The target is the molybdopterin synthase sulfur carrier subunit from a Planctomycetaceae bacterium.

Target sequence: MVTIRLPESLAKYCGGRRDQQVGVGTVAAAIDELVDSFPDIGSRVLDESGRLRVHLMVLCNDQAVRPGDFETQELVDGDELSLLFLAGGG

Starting nanobody: EVQLVESGGGLVQPGGSLRLSCAASGYTGIILIAGWYRQAPGKGREFVAAINIDDRTEYADSVKGRFTISRDNSKNTVYLQMNSLRAEDTAVYYCAALITSRGVREYWGQGTQVTVSS

A model of the two together, with the target as the first chain:
């Protein structure tokens, strides 16, 4: 399992919980699973074309993941993804 | 310590152009995302444009086709080219960025005034 840590401002779209569990896979697949589980978060994390918003940065174990690597970077059990928004948390 | 310093604001007539600059200093990592936000008197702060480390850009609908965000990593500077300016673009413009330094943190500039008036 991989843990996704959400900004506080998005917790309300995920039942008030800031961390969510998803299966292993790519970074992109983890985000897709999150949106599938909580569709209301989709407009906050995805643009109109279904790609991650430019405002969003993903850290894997506190290391930035380039947006161009989301489809190819593999996660392992116990990995932690953090979502950060520019202007989203202060 | 990290600083973002905006420049390039001023008074311009409708239809005119300005180029804003945001110079970033005081860090050892990289800018992950940079953006421009604006706030008119009595209104909330609104998104204008953003650029990420892969040079993908996003714009508010109200500025698409008129404004262009870009960056020069060799100068640690982010730009906003503003063309075809309108009175509704009048605001204080703020640069913001997520920067690696001691962790990933969000930083803001002090703002630069843009006034579009006859």
């Amino acid at each position: 399992m991989v843990t996704i840590r959400l900004p506080e401002s998005l917790a309300k779209y995920c039942g008030g919980r800031r961390d969510q569990q998803v299966g292993v896979g790519t970074v992109a697949a983890a985000i897709d699973e999150l949106v599938d589980s909580f569709p209301d978060i989709g407009s906050r994390v995805l643009d109109e074309s279904g790609r991650l918003r430019v405002h969003l940065m993903v850290l894997c174990n506190d290391q930035a993941v380039r947006p161009g690597d989301f489809e190819t970077q593999e996660l392992v059990d116990g990995d932690e993804l953090s979502l950060l928004f520019l202007a989203g948390g202060g | 310590e990290v600083q973002l310093v905006e420049s390039g604001g001023g008074l311009v007539q409708p239809g005119g152009s300005l180029r804003l600059s945001c110079a970033a200093s005081g860090y050892t990592g990289i800018i992950l995302i940079a953006g421009w936000y604006r706030q008119a008197p009595g209104k909330g702060r609104e998104f204008v444009a953003a650029i990420n480390i892969d040079d993908r850009t996003e714009y508010a609908d109200s500025v698409k086709g008129r404004f262009t965000i870009s960056r020069d990593n060799s100068k640690n500077t982010v730009y906003l080219q503003m063309n075809s300016l309108r009175a509704e673009d009048t605001a204080v413009y703020y640069c913001a960025a997520l920067i690696t330094s001691r962790g990933v943190r969000e930083y803001w500039g002090q703002g630069t005034q843009v006034t579009v008036s006859s």

Structures and outcomes alike are computed predictions, with nothing measured in a lab.

## Mutant 1

The starting nanobody, numbered sequentially, is the first reference and receives Asp54 to Tyr and Arg56 to Asp in CDR2. Asp54 forms a salt bridge with target Arg66, while Arg56 pairs with target Asp47 but lies near the like-charged Arg51.

Here the mutations lower predicted binding. The model cannot place the mutant reliably, so new contacts are unknown. Losing the charge pair with Arg66 may contribute.

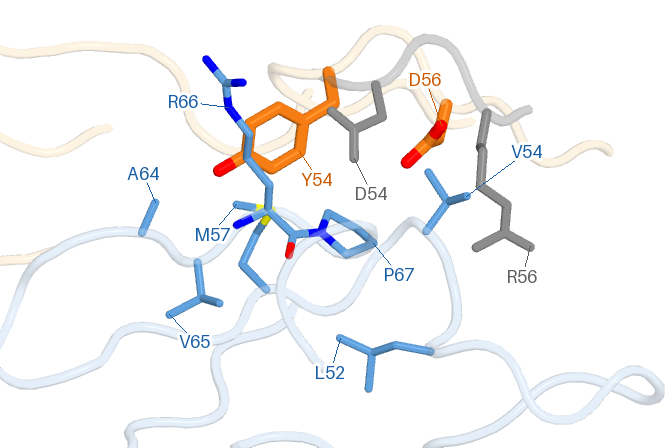
Asp54 to Tyr and Arg56 to Asp (old side chains gray, new orange), with target Val54, Arg66 and Pro67 (blue). Each close-up shows one of several predicted models, with close polar atoms joined by dashes; the text follows the consensus of the predictions, so the two can differ.

## Mutant 2

Ile53 to Val and Arg56 to Ser in CDR2 accompany Leu98 to Asn in CDR3. Ile53 rests on target Arg66 and Pro67, Arg56 pairs with target Asp47, and Leu98 meets target Leu86.

Predicted binding moves sharply downward. No dependable pose emerges, but shortening one hydrophobic side chain and making another polar plausibly weakens both patches.

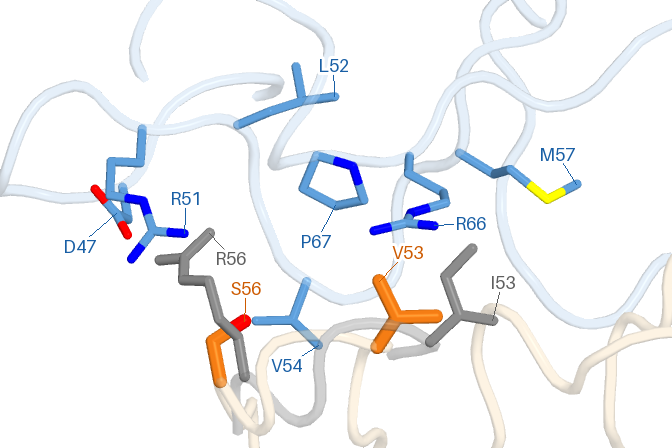
Arg56 to Ser and Ile53 to Val, with target Asp47, Arg51, Arg66 and Pro67.

## Mutant 3

Asp54 to Tyr returns with Thr57 to Phe. Besides its salt bridge, Asp54 hydrogen-bonds to the backbone of target Gly68; Thr57 only grazes target Val54.

Introducing the pair decreases predicted affinity, and the binding mode is uncertain. Both Tyr54 mutants fall behind, suggesting that a bulky neutral ring suits this site poorly, though neither isolates it.

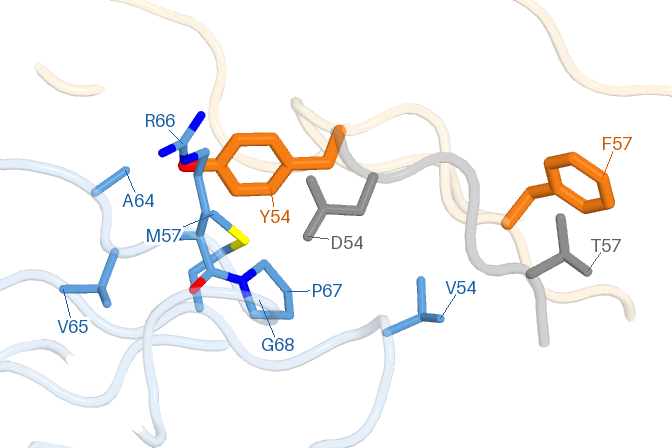
Asp54 to Tyr and Thr57 to Phe, with target Val54, Arg66 and Gly68.

## Mutant 4

Leu32 to Ile, Ile51 to Leu and Val104 to Leu alter each CDR in turn. Leu32 contacts target Met57 and Ala64, Ile51 brushes target Val54, and Val104 meets target Leu59 and Leu84.

In this mutant, modelled recognition is poorer than in the reference, with no reliable placement. Since all three remain hydrophobic, side-chain shape probably matters somewhere among them.

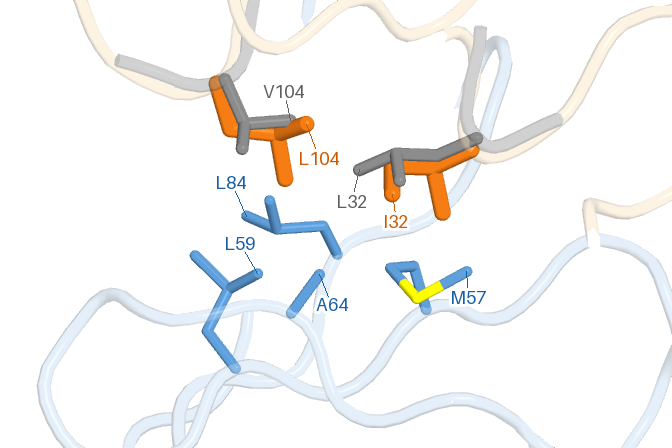
Val104 to Leu and Leu32 to Ile, overlaid on the reference pose, with target Met57, Leu59, Ala64 and Leu84.

## Mutant 5

Asp54 to Thr, Arg56 to Glu and Thr57 to Lys rearrange the charges of CDR2. The first two original residues pair with target Arg66 and Asp47 respectively; the third hardly touches the target.

This binder is expected to bind less avidly than the reference. Without a trustworthy pose, the missing acid at 54 is only one candidate cause.

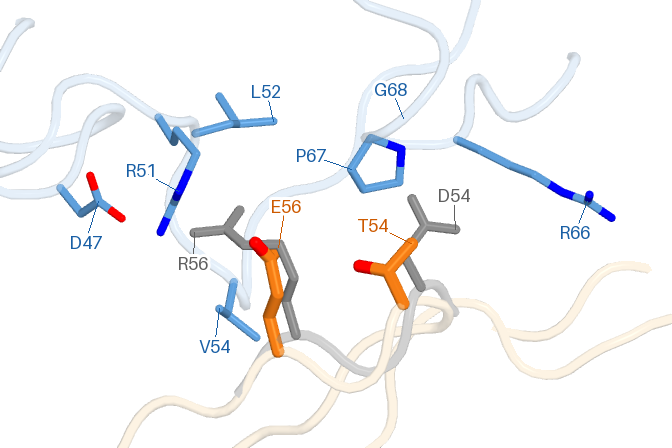
Arg56 to Glu and Asp54 to Thr, with target Asp47, Arg51 and Arg66.

## Mutant 6

Arg56 to Lys keeps the charge facing target Asp47, and Leu98 to Val shortens the side chain against target Leu86.

Here the mutations lower predicted binding. The contacts are unresolved, but valine may fall short of Leu86, or lysine may fail to reproduce arginine's hydrogen bond to the target Leu52 backbone.

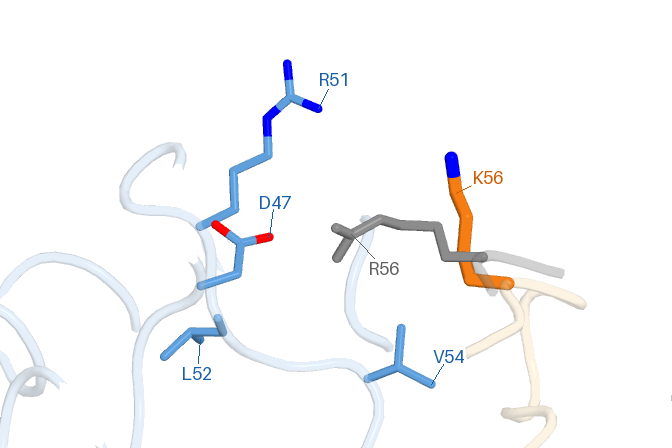
Arg56 to Lys, with target Asp47, Arg51 and Leu52.

## Mutant 7

Arg56 to Asp now comes with Glu106 to Asn in CDR3. Arg56 sits by target Asp47 and Arg51, while Glu106 touches target Leu86 and hydrogen-bonds to the Ala87 backbone.

Predicted binding moves upward, and this mutant becomes the reference. Asp56 forms a salt bridge with target Arg51, Asn106 contacts target Gly88, and binder Ala50 reaches target His55. Turning repulsion into attraction may help, but Asp56 is also present in mutant 1, so its accompanying mutation appears to matter.

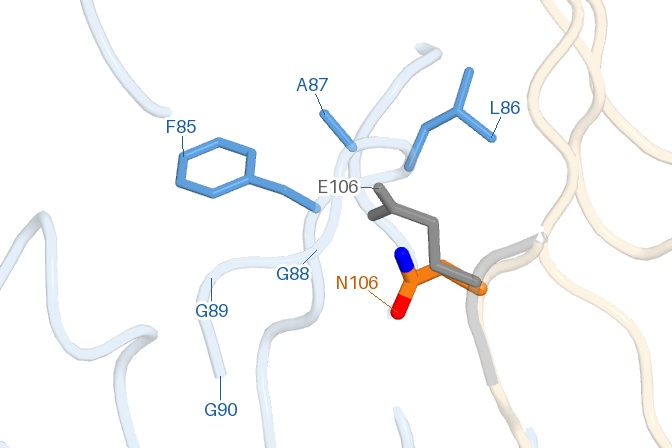
Glu106 to Asn, with target Leu86, Ala87 and Gly88.

## Mutant 8

Ala34 to Ile in CDR1 joins Asn52 to Val and Asp56 to Leu in CDR2. Ala34 grazes target Leu86, Asn52 lies against target Val54, and Asp56 pairs with target Arg51.

Introducing these mutations greatly decreases predicted affinity, leaving no credible pose. Crowding at 34 or the loss of polar groups in CDR2 could be responsible.

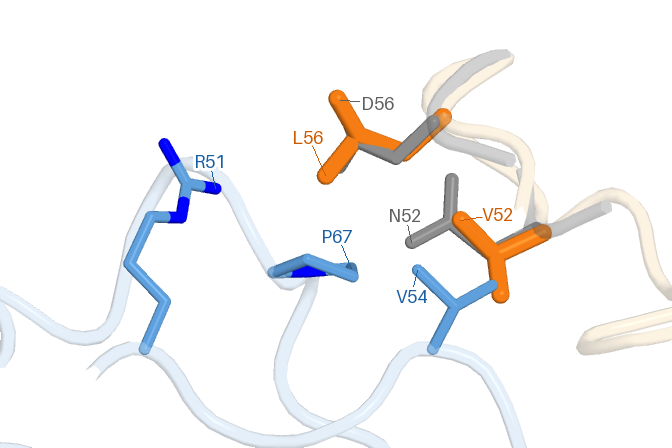
Asn52 to Val and Asp56 to Leu, overlaid on the reference pose, with target Arg51, Val54 and Pro67.

## Mutant 9

Ile33 to Ser and Gly35 to Leu both fall in CDR1. Ile33 nestles among target His55, Leu56, Met57 and Leu86, whereas Gly35 scarcely reaches Leu86.

Modelled recognition is far poorer than in the reference, and the complex is poorly defined. Serine probably gives up central hydrophobic packing, although the leucine's effect cannot be separated.

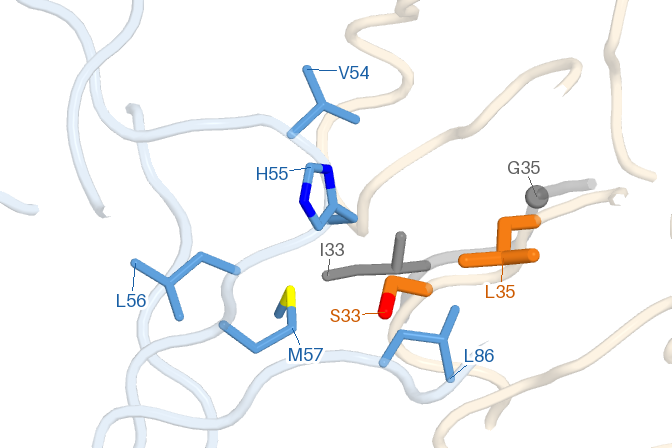
Ile33 to Ser and Gly35 to Leu, with target His55, Met57 and Leu86.

## Mutant 10

Asp54 to Glu lengthens the acid contacting target Arg66, Pro67 and Gly68. Asn106 to Glu restores the starting residue beside target Gly88.

This binder is expected to bind less avidly than the reference. Glu54 keeps the Arg66 and Pro67 contacts but loses the Gly68 hydrogen bond, while Glu106 bonds to the backbone of target Ala87 and Gly88. These contacts do not clearly explain the decline; partly burying a charge at 106 may be costly.

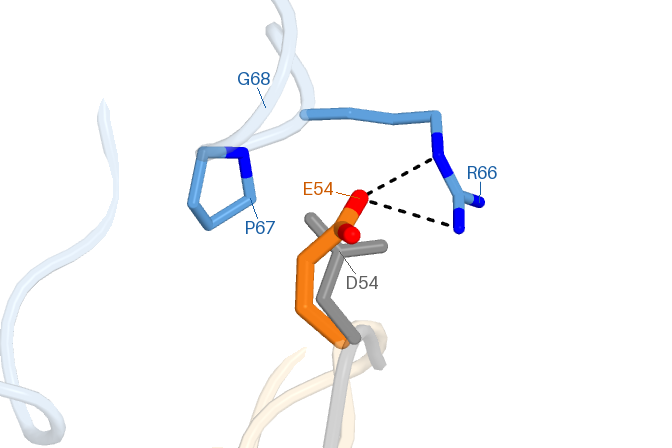
Asp54 to Glu, with target Arg66, Pro67 and Gly68.

## Mutant 11

Asp54 to Glu, opposite target Arg66, is now combined with Thr100 to Glu and Arg102 to Gly. Neither of these CDR3 residues touches the target consistently beforehand.

Here the mutations raise predicted binding, and all three enter the reference. Glu54 makes the same contacts as in mutant 10, Glu100 brushes target Ala64, and Gly102 has no stable partner. Direct contacts leave the gain unexplained; altered loop flexibility or charge might account for it.

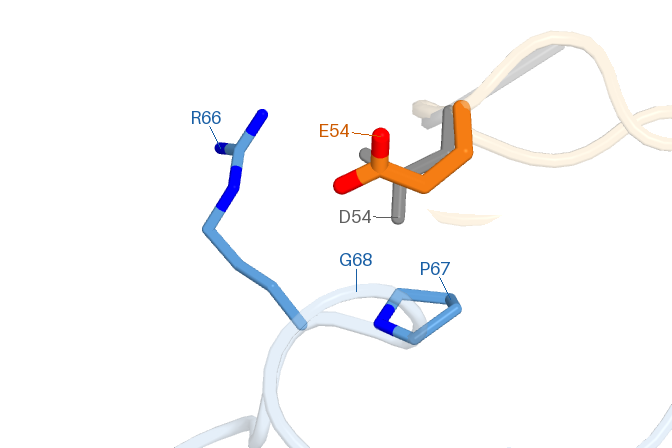
Asp54 to Glu, shown beside target Arg66, Pro67 and Gly68.

## Mutant 12

Asn52 to Gly and Asp56 to Ser trim CDR2. Asn52 rests on target Val54, and in this reference Asp56 only skims target Val54 and Pro67.

Predicted binding moves downward. Both new residues merely graze Val54. Binder Ile53 leaves target Arg66 and Pro67 for Met57, and framework Tyr37 loses its hydrogen bond to target Ala87. Glycine may loosen the loop that positions Ile53.

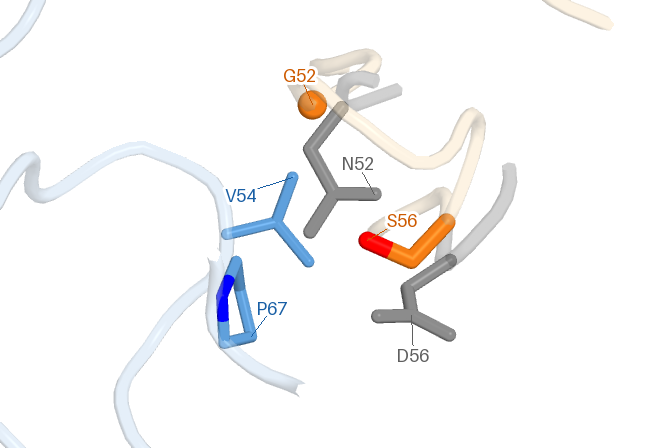
Asn52 to Gly and Asp56 to Ser, with target Val54 and Pro67.

## Mutant 13

Ala50 to Thr and Thr57 to Ile enlarge CDR2 side chains. Ala50 contacts target His55, and Thr57 lightly touches target Val54.

Introducing the pair decreases predicted affinity. Thr50 meets both target residues, Ile57 stays peripheral, and some contacts form elsewhere. However, binder Phe47 loses target His55, Ile53 loses target Pro67, and the Tyr37 hydrogen bond disappears. The added bulk may nudge the interface out of register.

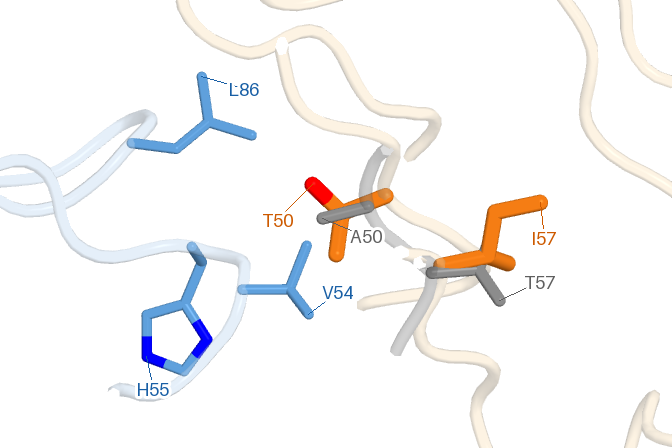
Ala50 to Thr and Thr57 to Ile, with target Val54 and His55.

## Mutant 14

Gly35 to Met and Leu98 to Tyr add bulk near target Leu86, which Gly35 grazes and Leu98 lies against.

Modelled recognition improves over the reference, and both mutations are carried forward. Met35 contacts target His55 and Leu86, and Tyr98 spans target Met57, Leu84 and Leu86. Together they probably cover this hydrophobic surface more fully, even though binder Ile33 gives up target Leu56 and Leu86 and binder Tyr37 loses its hydrogen bond.

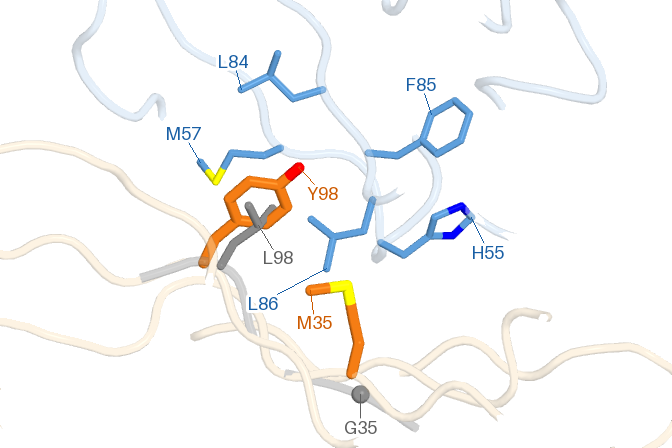
Leu98 to Tyr and Gly35 to Met, with target His55, Met57, Leu84 and Leu86.

## Mutant 15

Glu58 to Thr in CDR2 accompanies Tyr98 to Ile. Glu58 forms a salt bridge with target Arg53 and hydrogen-bonds to target His55 and the backbone of Val54 and His55. Tyr98 covers target Met57, Leu84 and Leu86.

This binder is expected to bind far less avidly than the reference. Thr58 retains only packing against Val54, and Ile98 only against Met57. The shorter side chains likely sacrifice both a polar anchor and hydrophobic coverage.

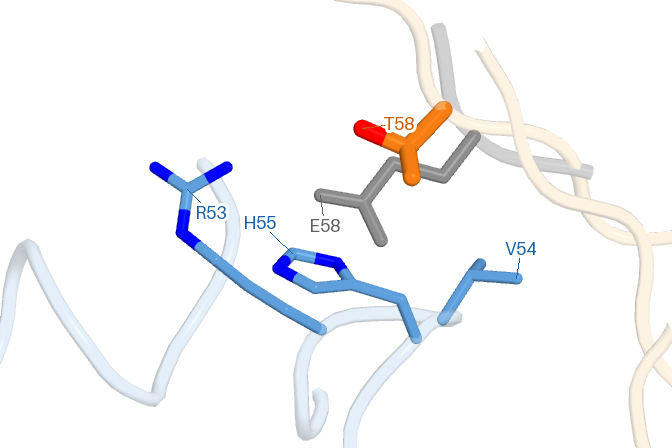
Glu58 to Thr, with target Arg53, Val54 and His55.

## Mutant 16

Ile30 to Phe, Leu32 to Arg and Met35 to Ala all lie in CDR1. Ile30 brushes target Arg66, Leu32 contacts target Met57 and Ala64, and Met35 meets target His55 and Leu86.

Here the mutations sharply lower predicted binding. Phe30 finds no steady partner, Arg32 keeps leucine's neighbours, Ala35 hardly reaches Leu86, and binder Ile53 loses target Arg66 and Pro67. A charge against nonpolar surface and a gap at 35 are both plausible causes.

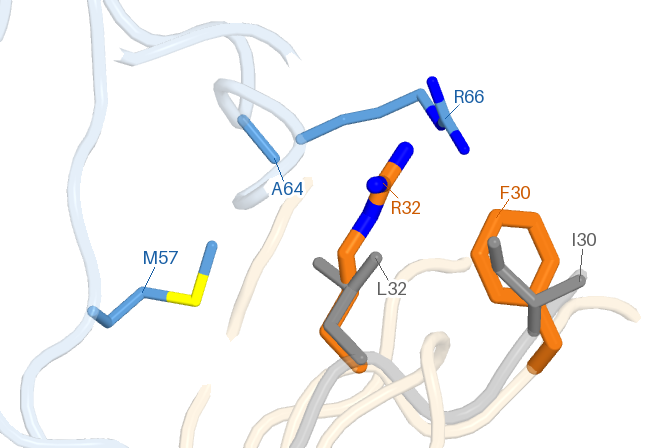
Leu32 to Arg and Ile30 to Phe, with target Met57, Ala64 and Arg66.

## What the predictions favor

The best design is mutant 14, predicted to bind far better than the start. It carries Gly35 to Met, Asp54 to Glu, Arg56 to Asp, Leu98 to Tyr, Thr100 to Glu, Arg102 to Gly and Glu106 to Asn.

Final sequence: EVQLVESGGGLVQPGGSLRLSCAASGYTGIILIAMWYRQAPGKGREFVAAINIEDDTEYADSVKGRFTISRDNSKNTVYLQMNSLRAEDTAVYYCAAYIESGGVRNYWGQGTQVTVSS

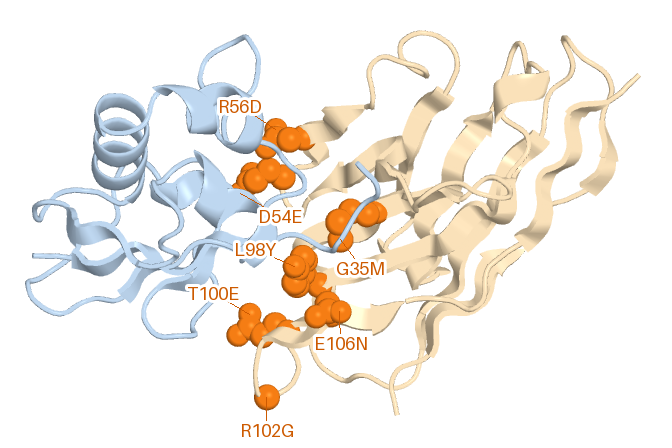
The final complex, with the target pale blue, the binder pale orange and side chains that differ from the start as orange spheres.

No mutation is tested alone, so preferences at single positions are inferences. The predictions favor broad, largely nonpolar coverage of target His55, Met57, Leu59, Leu84 and Leu86. The binder supplies this through aliphatic Leu32, Ile33 and Val104, the long Met35 and the aromatic Tyr98.

In CDR2, they favor Glu58 as a polar anchor for target Arg53 and His55, a small Ala50, Asn52 against target Val54, and Ile53 against target Arg66 and Pro67. Acids at 54 and 56 suit this arginine-rich surface, although neither keeps its salt bridge in the final model. Neutral asparagine appears preferable at 106.

The changes to avoid are smaller or polar residues at 33 and 98, a charge at 32, shortening Met35 or Glu58, and replacing the acid at 54 with a neutral residue. Added hydrophobic bulk is favored around target Leu86 at 35 and 98, but not in CDR2.